Biochemist: Which surface of the target does the binder cover? The target is a colicin from Pseudomonadota, possibly just one domain of it, and the binder is a 67-residue minibinder.

Target: MRTLPDWLVLCVWHALIGEIYPAIRAIALSLSDDRKLFICYYLDRHPKEFDWDSLEVVATNISASIGKEKISYIDIECKFSMGPIGSLDCFGGFAYCRRQYDLWAQMRQMKLSLKSPAECEYRFCRLLQRNQPAP

Starting binder: MSAEQRRVAAAAYVRWLASGGRPVEVTHDNIRVHAGLDEDTGLLKIIVAFKPEDGRRRIETYDLPLN

Predicted starting complex, target first:
Amino acid sequence: MRTLPDWLVLCVWHALIGEIYPAIRAIALSLSDDRKLFICYYLDRHPKEFDWDSLEVVATNISASIGKEKISYIDIECKFSMGPIGSLDCFGGFAYCRRQYDLWAQMRQMKLSLKSPAECEYRFCRLLQRNQPAP
Amino acid sequence: MSAEQRRVAAAAYVRWLASGGRPVEVTHDNIRVHAGLDEDTGLLKIIVAFKPEDGRRRIETYDLPLN
Repeated sequence: MRTLPDWLVLCVWHALIGEIYPAIRAIALSLSDDRKLFICYYLDRHPKEFDWDSLEVVATNISASIGKEKISYIDIECKFSMGPIGSLDCFGGFAYCRRQYDLWAQMRQMKLSLKSPAECEYRFCRLLQRNQPAP
Repeated sequence: MSAEQRRVAAAAYVRWLASGGRPVEVTHDNIRVHAGLDEDTGLLKIIVAFKPEDGRRRIETYDLPLN
């Protein structure tokens, strides 16, 4: 059941124009046999009310443009994710994916330039000190 | 539509009439209702956004004839 109809993809893409912001890593969709649409934002930080409200605007605009015979209701969700985009559940497919950089290749280059392994561990511990509670 | 949703939707409908048919939004607790005319169909769209128990938000649409 992984077929997203063309009308849905186009409608979603139009609703996303001007709505995508840097924290969004990917947007996944599914449309069930009984016309239930699900839209998921994968974010690179913990979701805040702003993120839920932003996705709700997208869903409201889709609902305003699509008849009840095609979509009965829309469920939305915002999730924090840190894993590679390829490991994320895309449900029926992604409507958007942010460009992903290979952080491990960058970390390997940094490791080659460091003087000692103890310095790497120290820097990591200092990064943890900047830890903030999710909102 | 739940009883609480119907009450908020009724408030949105009244405001929509008072606006002269301009889109309106009414919020009460976890329920947000948008009301607006679909000029392509002539139907009044009532769009209800709320939080069901499973931690998601849900958006439901009701297309109402005006005649």

Structural biologist: It covers a helix and the strand beside it. The target's helix is acidic at one end, with E49, D53 and E56, and continues through A59, T60, S63 and A64. The binder's second and third strands lie against that helix, while its fourth pairs with the target's strand at I74 and I76. All structures and outcomes here are computational predictions, not assay measurements.

Biochemist: With the starting binder as the reference, how would D38G+E60D change the interaction?

Structural biologist: It would weaken it, by prediction. In the reference, binder E60 rests against target Y73, and binder D38 has no lasting contact. A shorter acid might not reach the ring, and glycine might loosen the second strand, but the mutant has no reliable pose in which to check either idea.

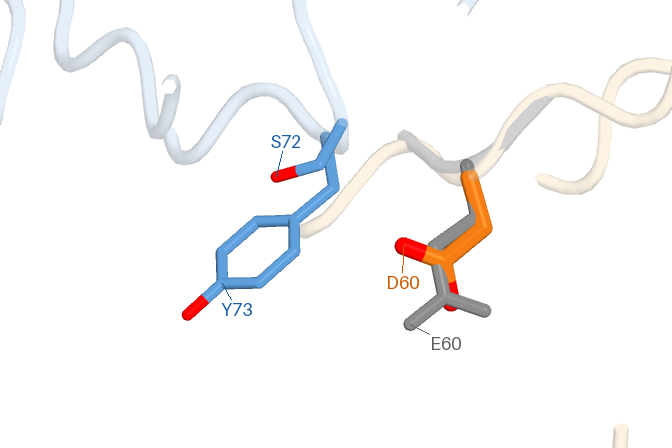
E60D near target S72 and Y73, with the mutant overlaid on the reference pose, the old side chain gray, the new one orange and target residues blue. Dashes in these pictures mark polar contacts in a single prediction; the discussion ignores those that don't recur across predictions.

Biochemist: Does K45F+R56K gain or lose affinity?

Structural biologist: It loses predicted affinity. Binder K45 lies against target A64, while binder R56 leans on target F38 and E77, forming a salt bridge with the latter. Lysine keeps the charge but lacks arginine's flat, hydrogen-bonding tip. That may matter, though the mutant's placement is uncertain and the phenylalanine could equally be responsible.

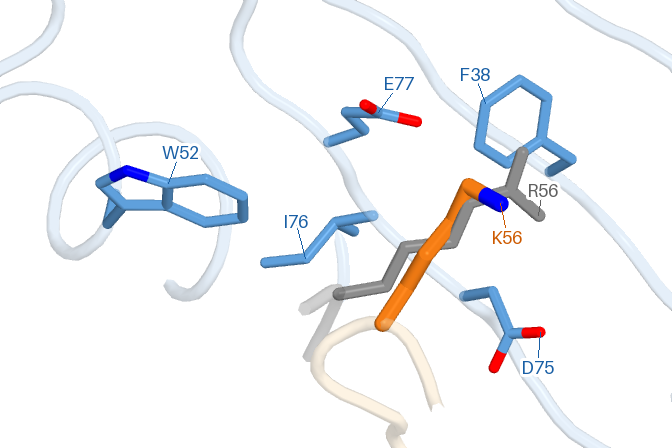
R56K with target F38, W52, D75, I76 and E77.

Biochemist: Give a verdict on R58Y+T61D: tighter, looser or the same?

Structural biologist: Looser, in the prediction, with no dependable binding geometry. Binder R58 lies against target Y73 and pairs with D75, a salt bridge tyrosine cannot make. Binder T61 hydrogen-bonds to target S63 and has a backbone hydrogen bond with K68. Aspartate suits strands less well than threonine, so either change could hurt.

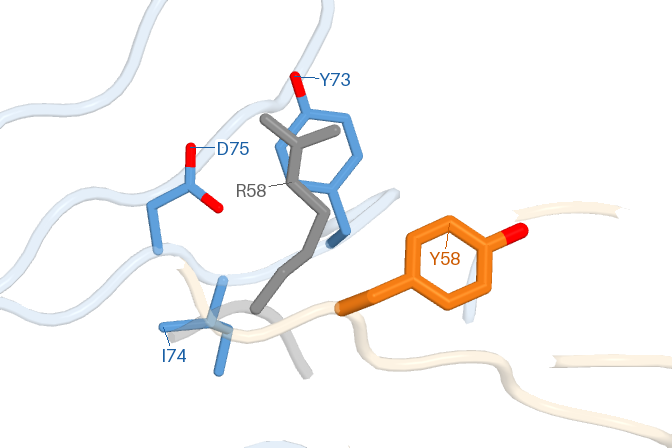
R58Y beside target Y73, I74 and D75, overlaid on the reference pose.

Biochemist: What would D38A alone do to the interaction?

Structural biologist: It is expected to weaken it, and the complex no longer settles convincingly. Binder D38 makes no persistent contact with the target, so the interface doesn't explain this. The aspartate may help shape the end of the binder's second strand.

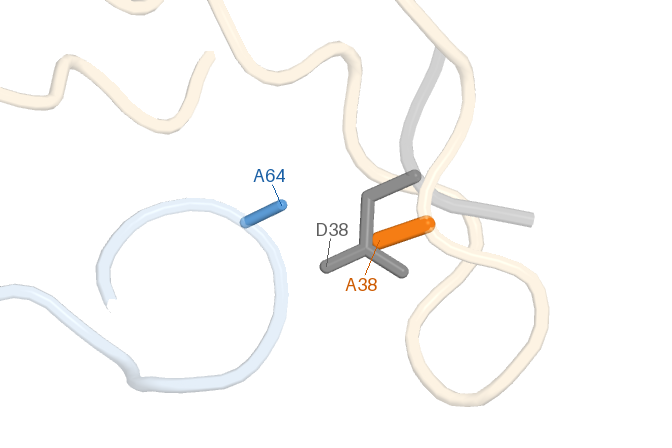
D38A with target A64.

Biochemist: Is affinity gained or lost with R58Q+D63K?

Structural biologist: Lost, according to the model, which cannot place the mutant with confidence. Glutamine lacks the charge that binder R58 offers target D75. Binder D63 only grazes target K68, but a lysine there would put like charges near each other. Both are plausible costs.

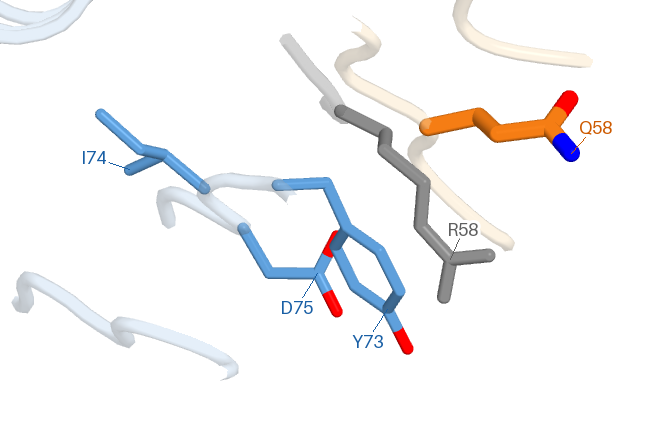
R58Q near target Y73, I74 and D75, superimposed on the reference pose.

Biochemist: And E53P: tighter, looser or the same?

Structural biologist: Looser, as computed, and the pose is uncertain. Binder E53 sits in a loop without steady contact with the target, so no lost interaction accounts for it. Proline restricts the backbone, and it might distort the turn leading into the fourth strand.

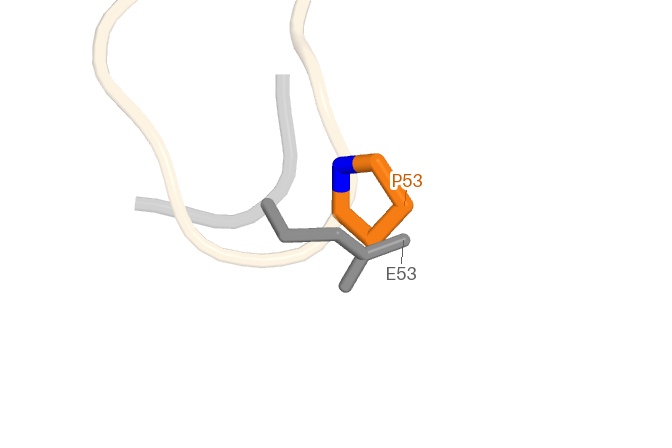
E53P, with no target residue near enough to be drawn.

Biochemist: How would A49M+R57M affect the interaction?

Structural biologist: It would weaken predicted binding, leaving no trustworthy pose. Binder R57 forms salt bridges with target E49, D53 and E56, lies against W52 and I76, and shares a backbone hydrogen bond with I76. Methionine keeps a long chain but cannot answer those acids. It might also be too bulky in place of binder A49, which touches target E56.

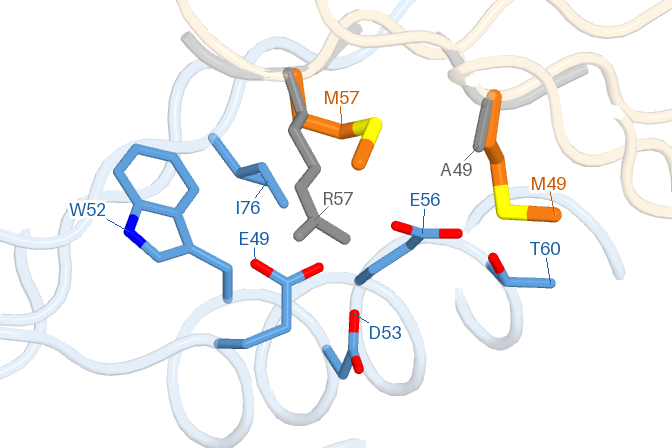
R57M+A49M among target E49, W52, D53, E56, T60 and I76, overlaid on the reference pose.

Biochemist: Does D38N+R56E gain or lose affinity against the reference?

Structural biologist: It is predicted to lose affinity, and its position on the target is unresolved. Replacing binder R56 with glutamate would turn the attraction to target E77 into repulsion. However, the mutant also gives up binder D38, whose replacement by alanine is unfavorable by itself, so I can't blame the charge reversal alone.

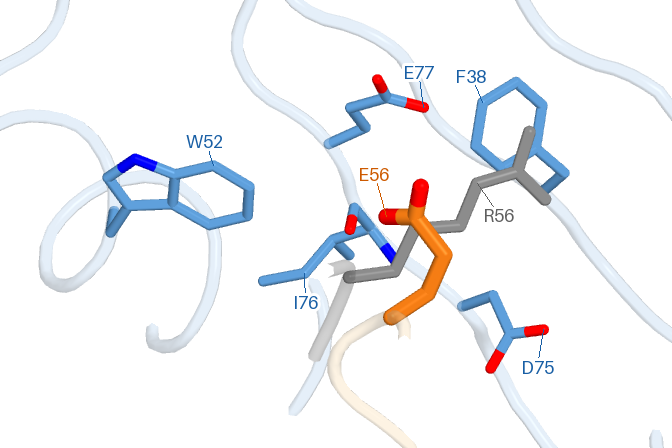
R56E with target F38, W52, D75, I76 and E77, superimposed on the reference pose.

Biochemist: Your verdict on R57T+E60P?

Structural biologist: Looser, by prediction, with no credible docked arrangement. Threonine is short and neutral, so it cannot bridge to the target's acidic patch as binder R57 does. Proline replaces the binder glutamate resting on target Y73 and removes a backbone NH, which could disturb the strand that pairs with the target.

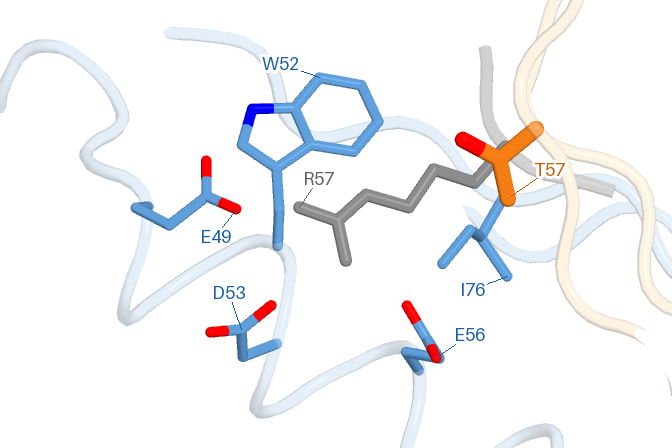
R57T facing target E49, W52, D53, E56 and I76, overlaid on the reference pose.

Biochemist: How would H34Y+R58K alter the interaction?

Structural biologist: It would weaken it in the model, and no pose is well supported. Binder H34 sits against target T60, where a larger ring may not fit. Lysine at binder position 58 could still attract target D75, but may cover Y73 less well than arginine. Keeping the charge isn't sufficient in this combination.

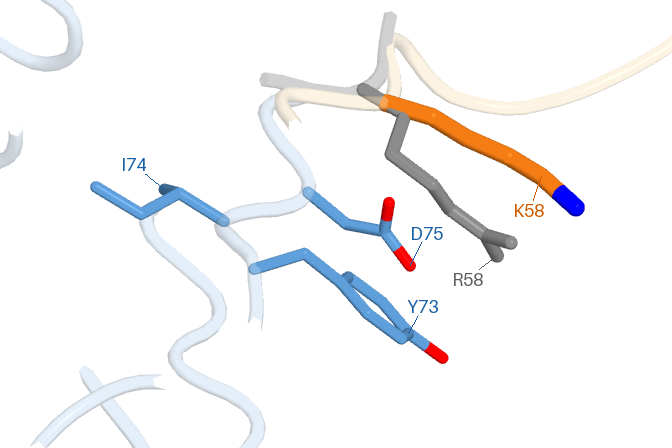
R58K beside target Y73, I74 and D75, laid over the reference pose.

Biochemist: Does affinity rise or fall with D38F+R57N?

Structural biologist: Computed affinity falls, and the mutant cannot be placed reliably. Asparagine has neither the reach nor the charge that binder R57 brings to target E49, D53 and E56. Binder D38, though it lacks a stable contact, is also replaced, so there are again two suspects.

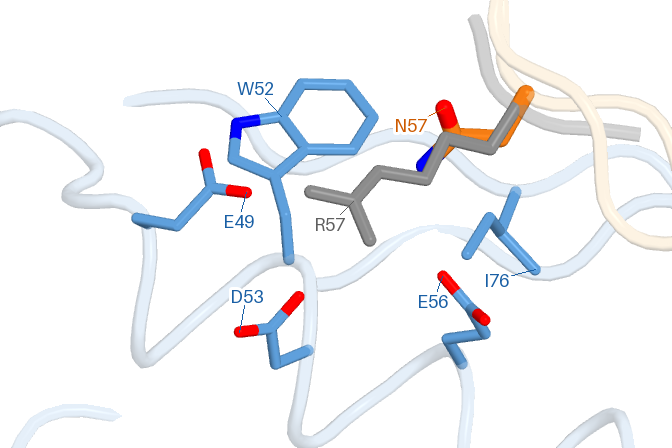
R57N with target E49, W52, D53, E56 and I76, overlaid on the reference pose.

Biochemist: Is R57I+R58Y tighter, looser or the same?

Structural biologist: Looser, the prediction says, with the geometry in doubt. Isoleucine and tyrosine both suit strands, but neither can replace the binder arginines' salt bridges to the target's acidic helix and D75. I infer that hydrophobic contact is a poor substitute for positive charge here.

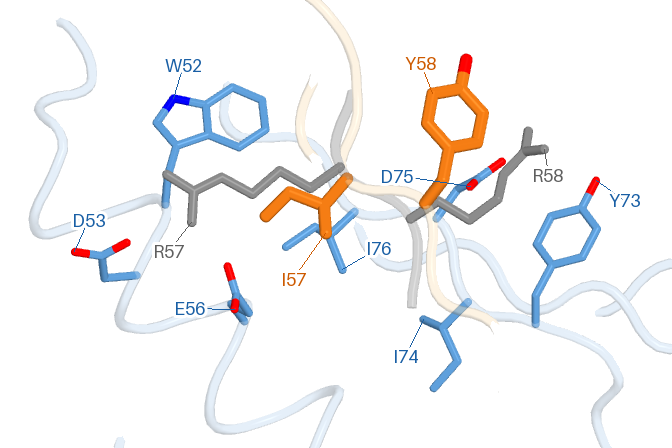
R57I+R58Y near target W52, D53, E56, Y73, I74, D75 and I76, superimposed on the reference pose.

Biochemist: What would I59L do to the interaction?

Structural biologist: It likely wouldn't change predicted binding, so the reference stays. Binder I59 nestles against target A59 and I76. Leucine keeps A59 but trades I76 for E56 and T60, and the backbone hydrogen bond to target I74 survives. This spot seems to accept either hydrophobic shape.

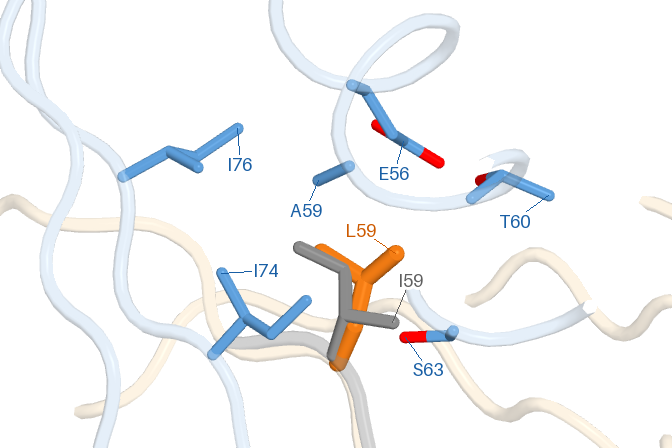
I59L among target E56, A59, T60, S63, I74 and I76.

Biochemist: Does A10S+I46L gain or lose affinity?

Structural biologist: It gains predicted affinity and becomes the new reference. Binder position 10 is in the first helix and position 46 in the third strand, and neither has a steady contact with the target before or after. The contacts offer no explanation, though a subtle adjustment of the binder's fold is possible.

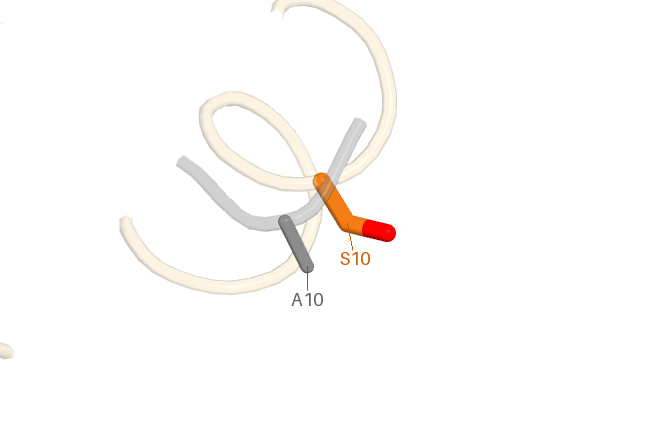
A10S, with no target residue close enough to show.

Biochemist: On top of that, is G36F+K45R tighter, looser or the same?

Structural biologist: Tighter, as modelled, and both changes carry forward. Binder G36 has no lasting contact, whereas F36 rests on target A64. Binder K45 lies against that alanine in the reference, but R45 instead hydrogen-bonds to the target's backbone at S63 and I66. Binder T61 also gains packing against target K68. Arginine suits the exposed carbonyls at a helix end, and the ring may cover the surface that lysine leaves, but I can't divide the credit.

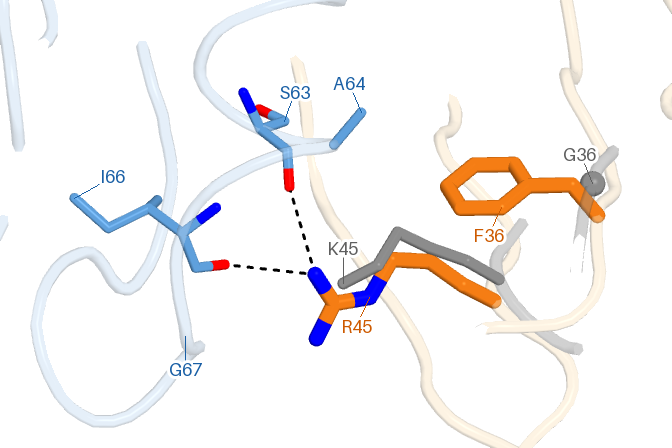
K45R+G36F with target S63, A64, I66 and G67.

Biochemist: How would adding P52L change the interaction?

Structural biologist: It would greatly strengthen predicted binding, making this mutant the reference. Binder P52, at the end of the third strand, has no steady contact, and leucine merely brushes target D75. That seems too little to explain so large a gain. Removing proline may let the adjoining loop position the fourth strand better.

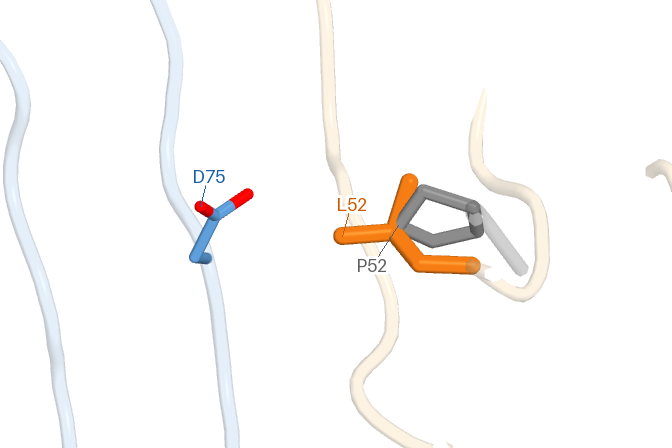
P52L with target D75.

Biochemist: Does A35M+A49P gain or lose affinity against that reference?

Structural biologist: It loses a great deal of predicted affinity, so neither change is kept. Binder position 35 has no regular contact as alanine or methionine. Binder P49 touches target E56 just as alanine does, and binder I59 now touches it too, so the contacts don't explain the drop. Proline may disrupt the third strand's hydrogen bonding, or methionine may crowd the binder's interior.

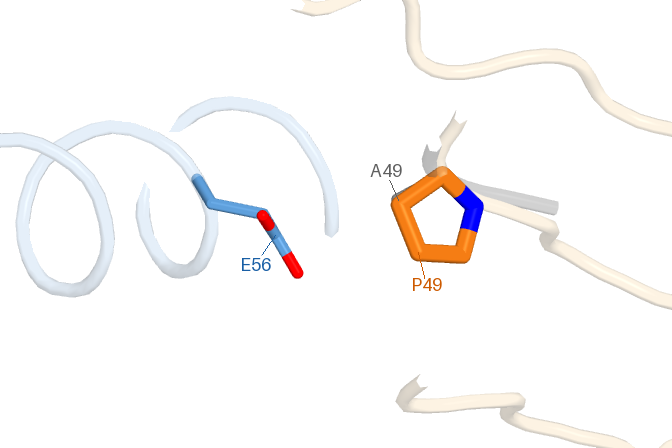
A49P with target E56.

Biochemist: Which design is best overall?

Structural biologist: The one carrying A10S+G36F+K45R+I46L+P52L. It is predicted to bind far better than the starting binder, with a confidently modelled interface.

Final binder: MSAEQRRVASAAYVRWLASGGRPVEVTHDNIRVHAFLDEDTGLLRLIVAFKLEDGRRRIETYDLPLN

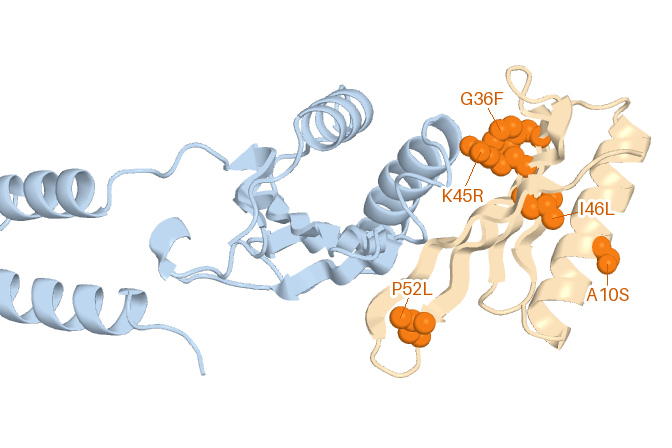
The whole final complex, with the target pale blue, the binder pale orange and side chains that differ from the start as orange spheres.

Biochemist: So what does this target want from a binder?

Structural biologist: The predictions favor a strand that pairs with the target's backbone at I74 and I76, with arginines facing the surrounding acids. Binder R56 meets target E77, R57 meets E49, D53 and E56, and R58 meets D75, while binder R32 also pairs with target E56. Every mutant replacing R56, R57 or R58 fares worse, although each carries a second change.

Along the target's helix, they favor close packing: isoleucine or leucine at binder position 59 against target A59, with binder H34 and I47 over T60 and a small A49 beside E56. At the helix end, they favor binder F36 on target A64 together with R45 bonding to the backbone, while binder T61 holds target K68.

Positions with little or no contact matter too. The predictions favor leucine over proline at binder position 52, and S10 with L46 as a pair. They argue against replacing binder D38, stripping positive charge from the fourth strand, or introducing proline at binder position 53 and possibly at 49 and 60.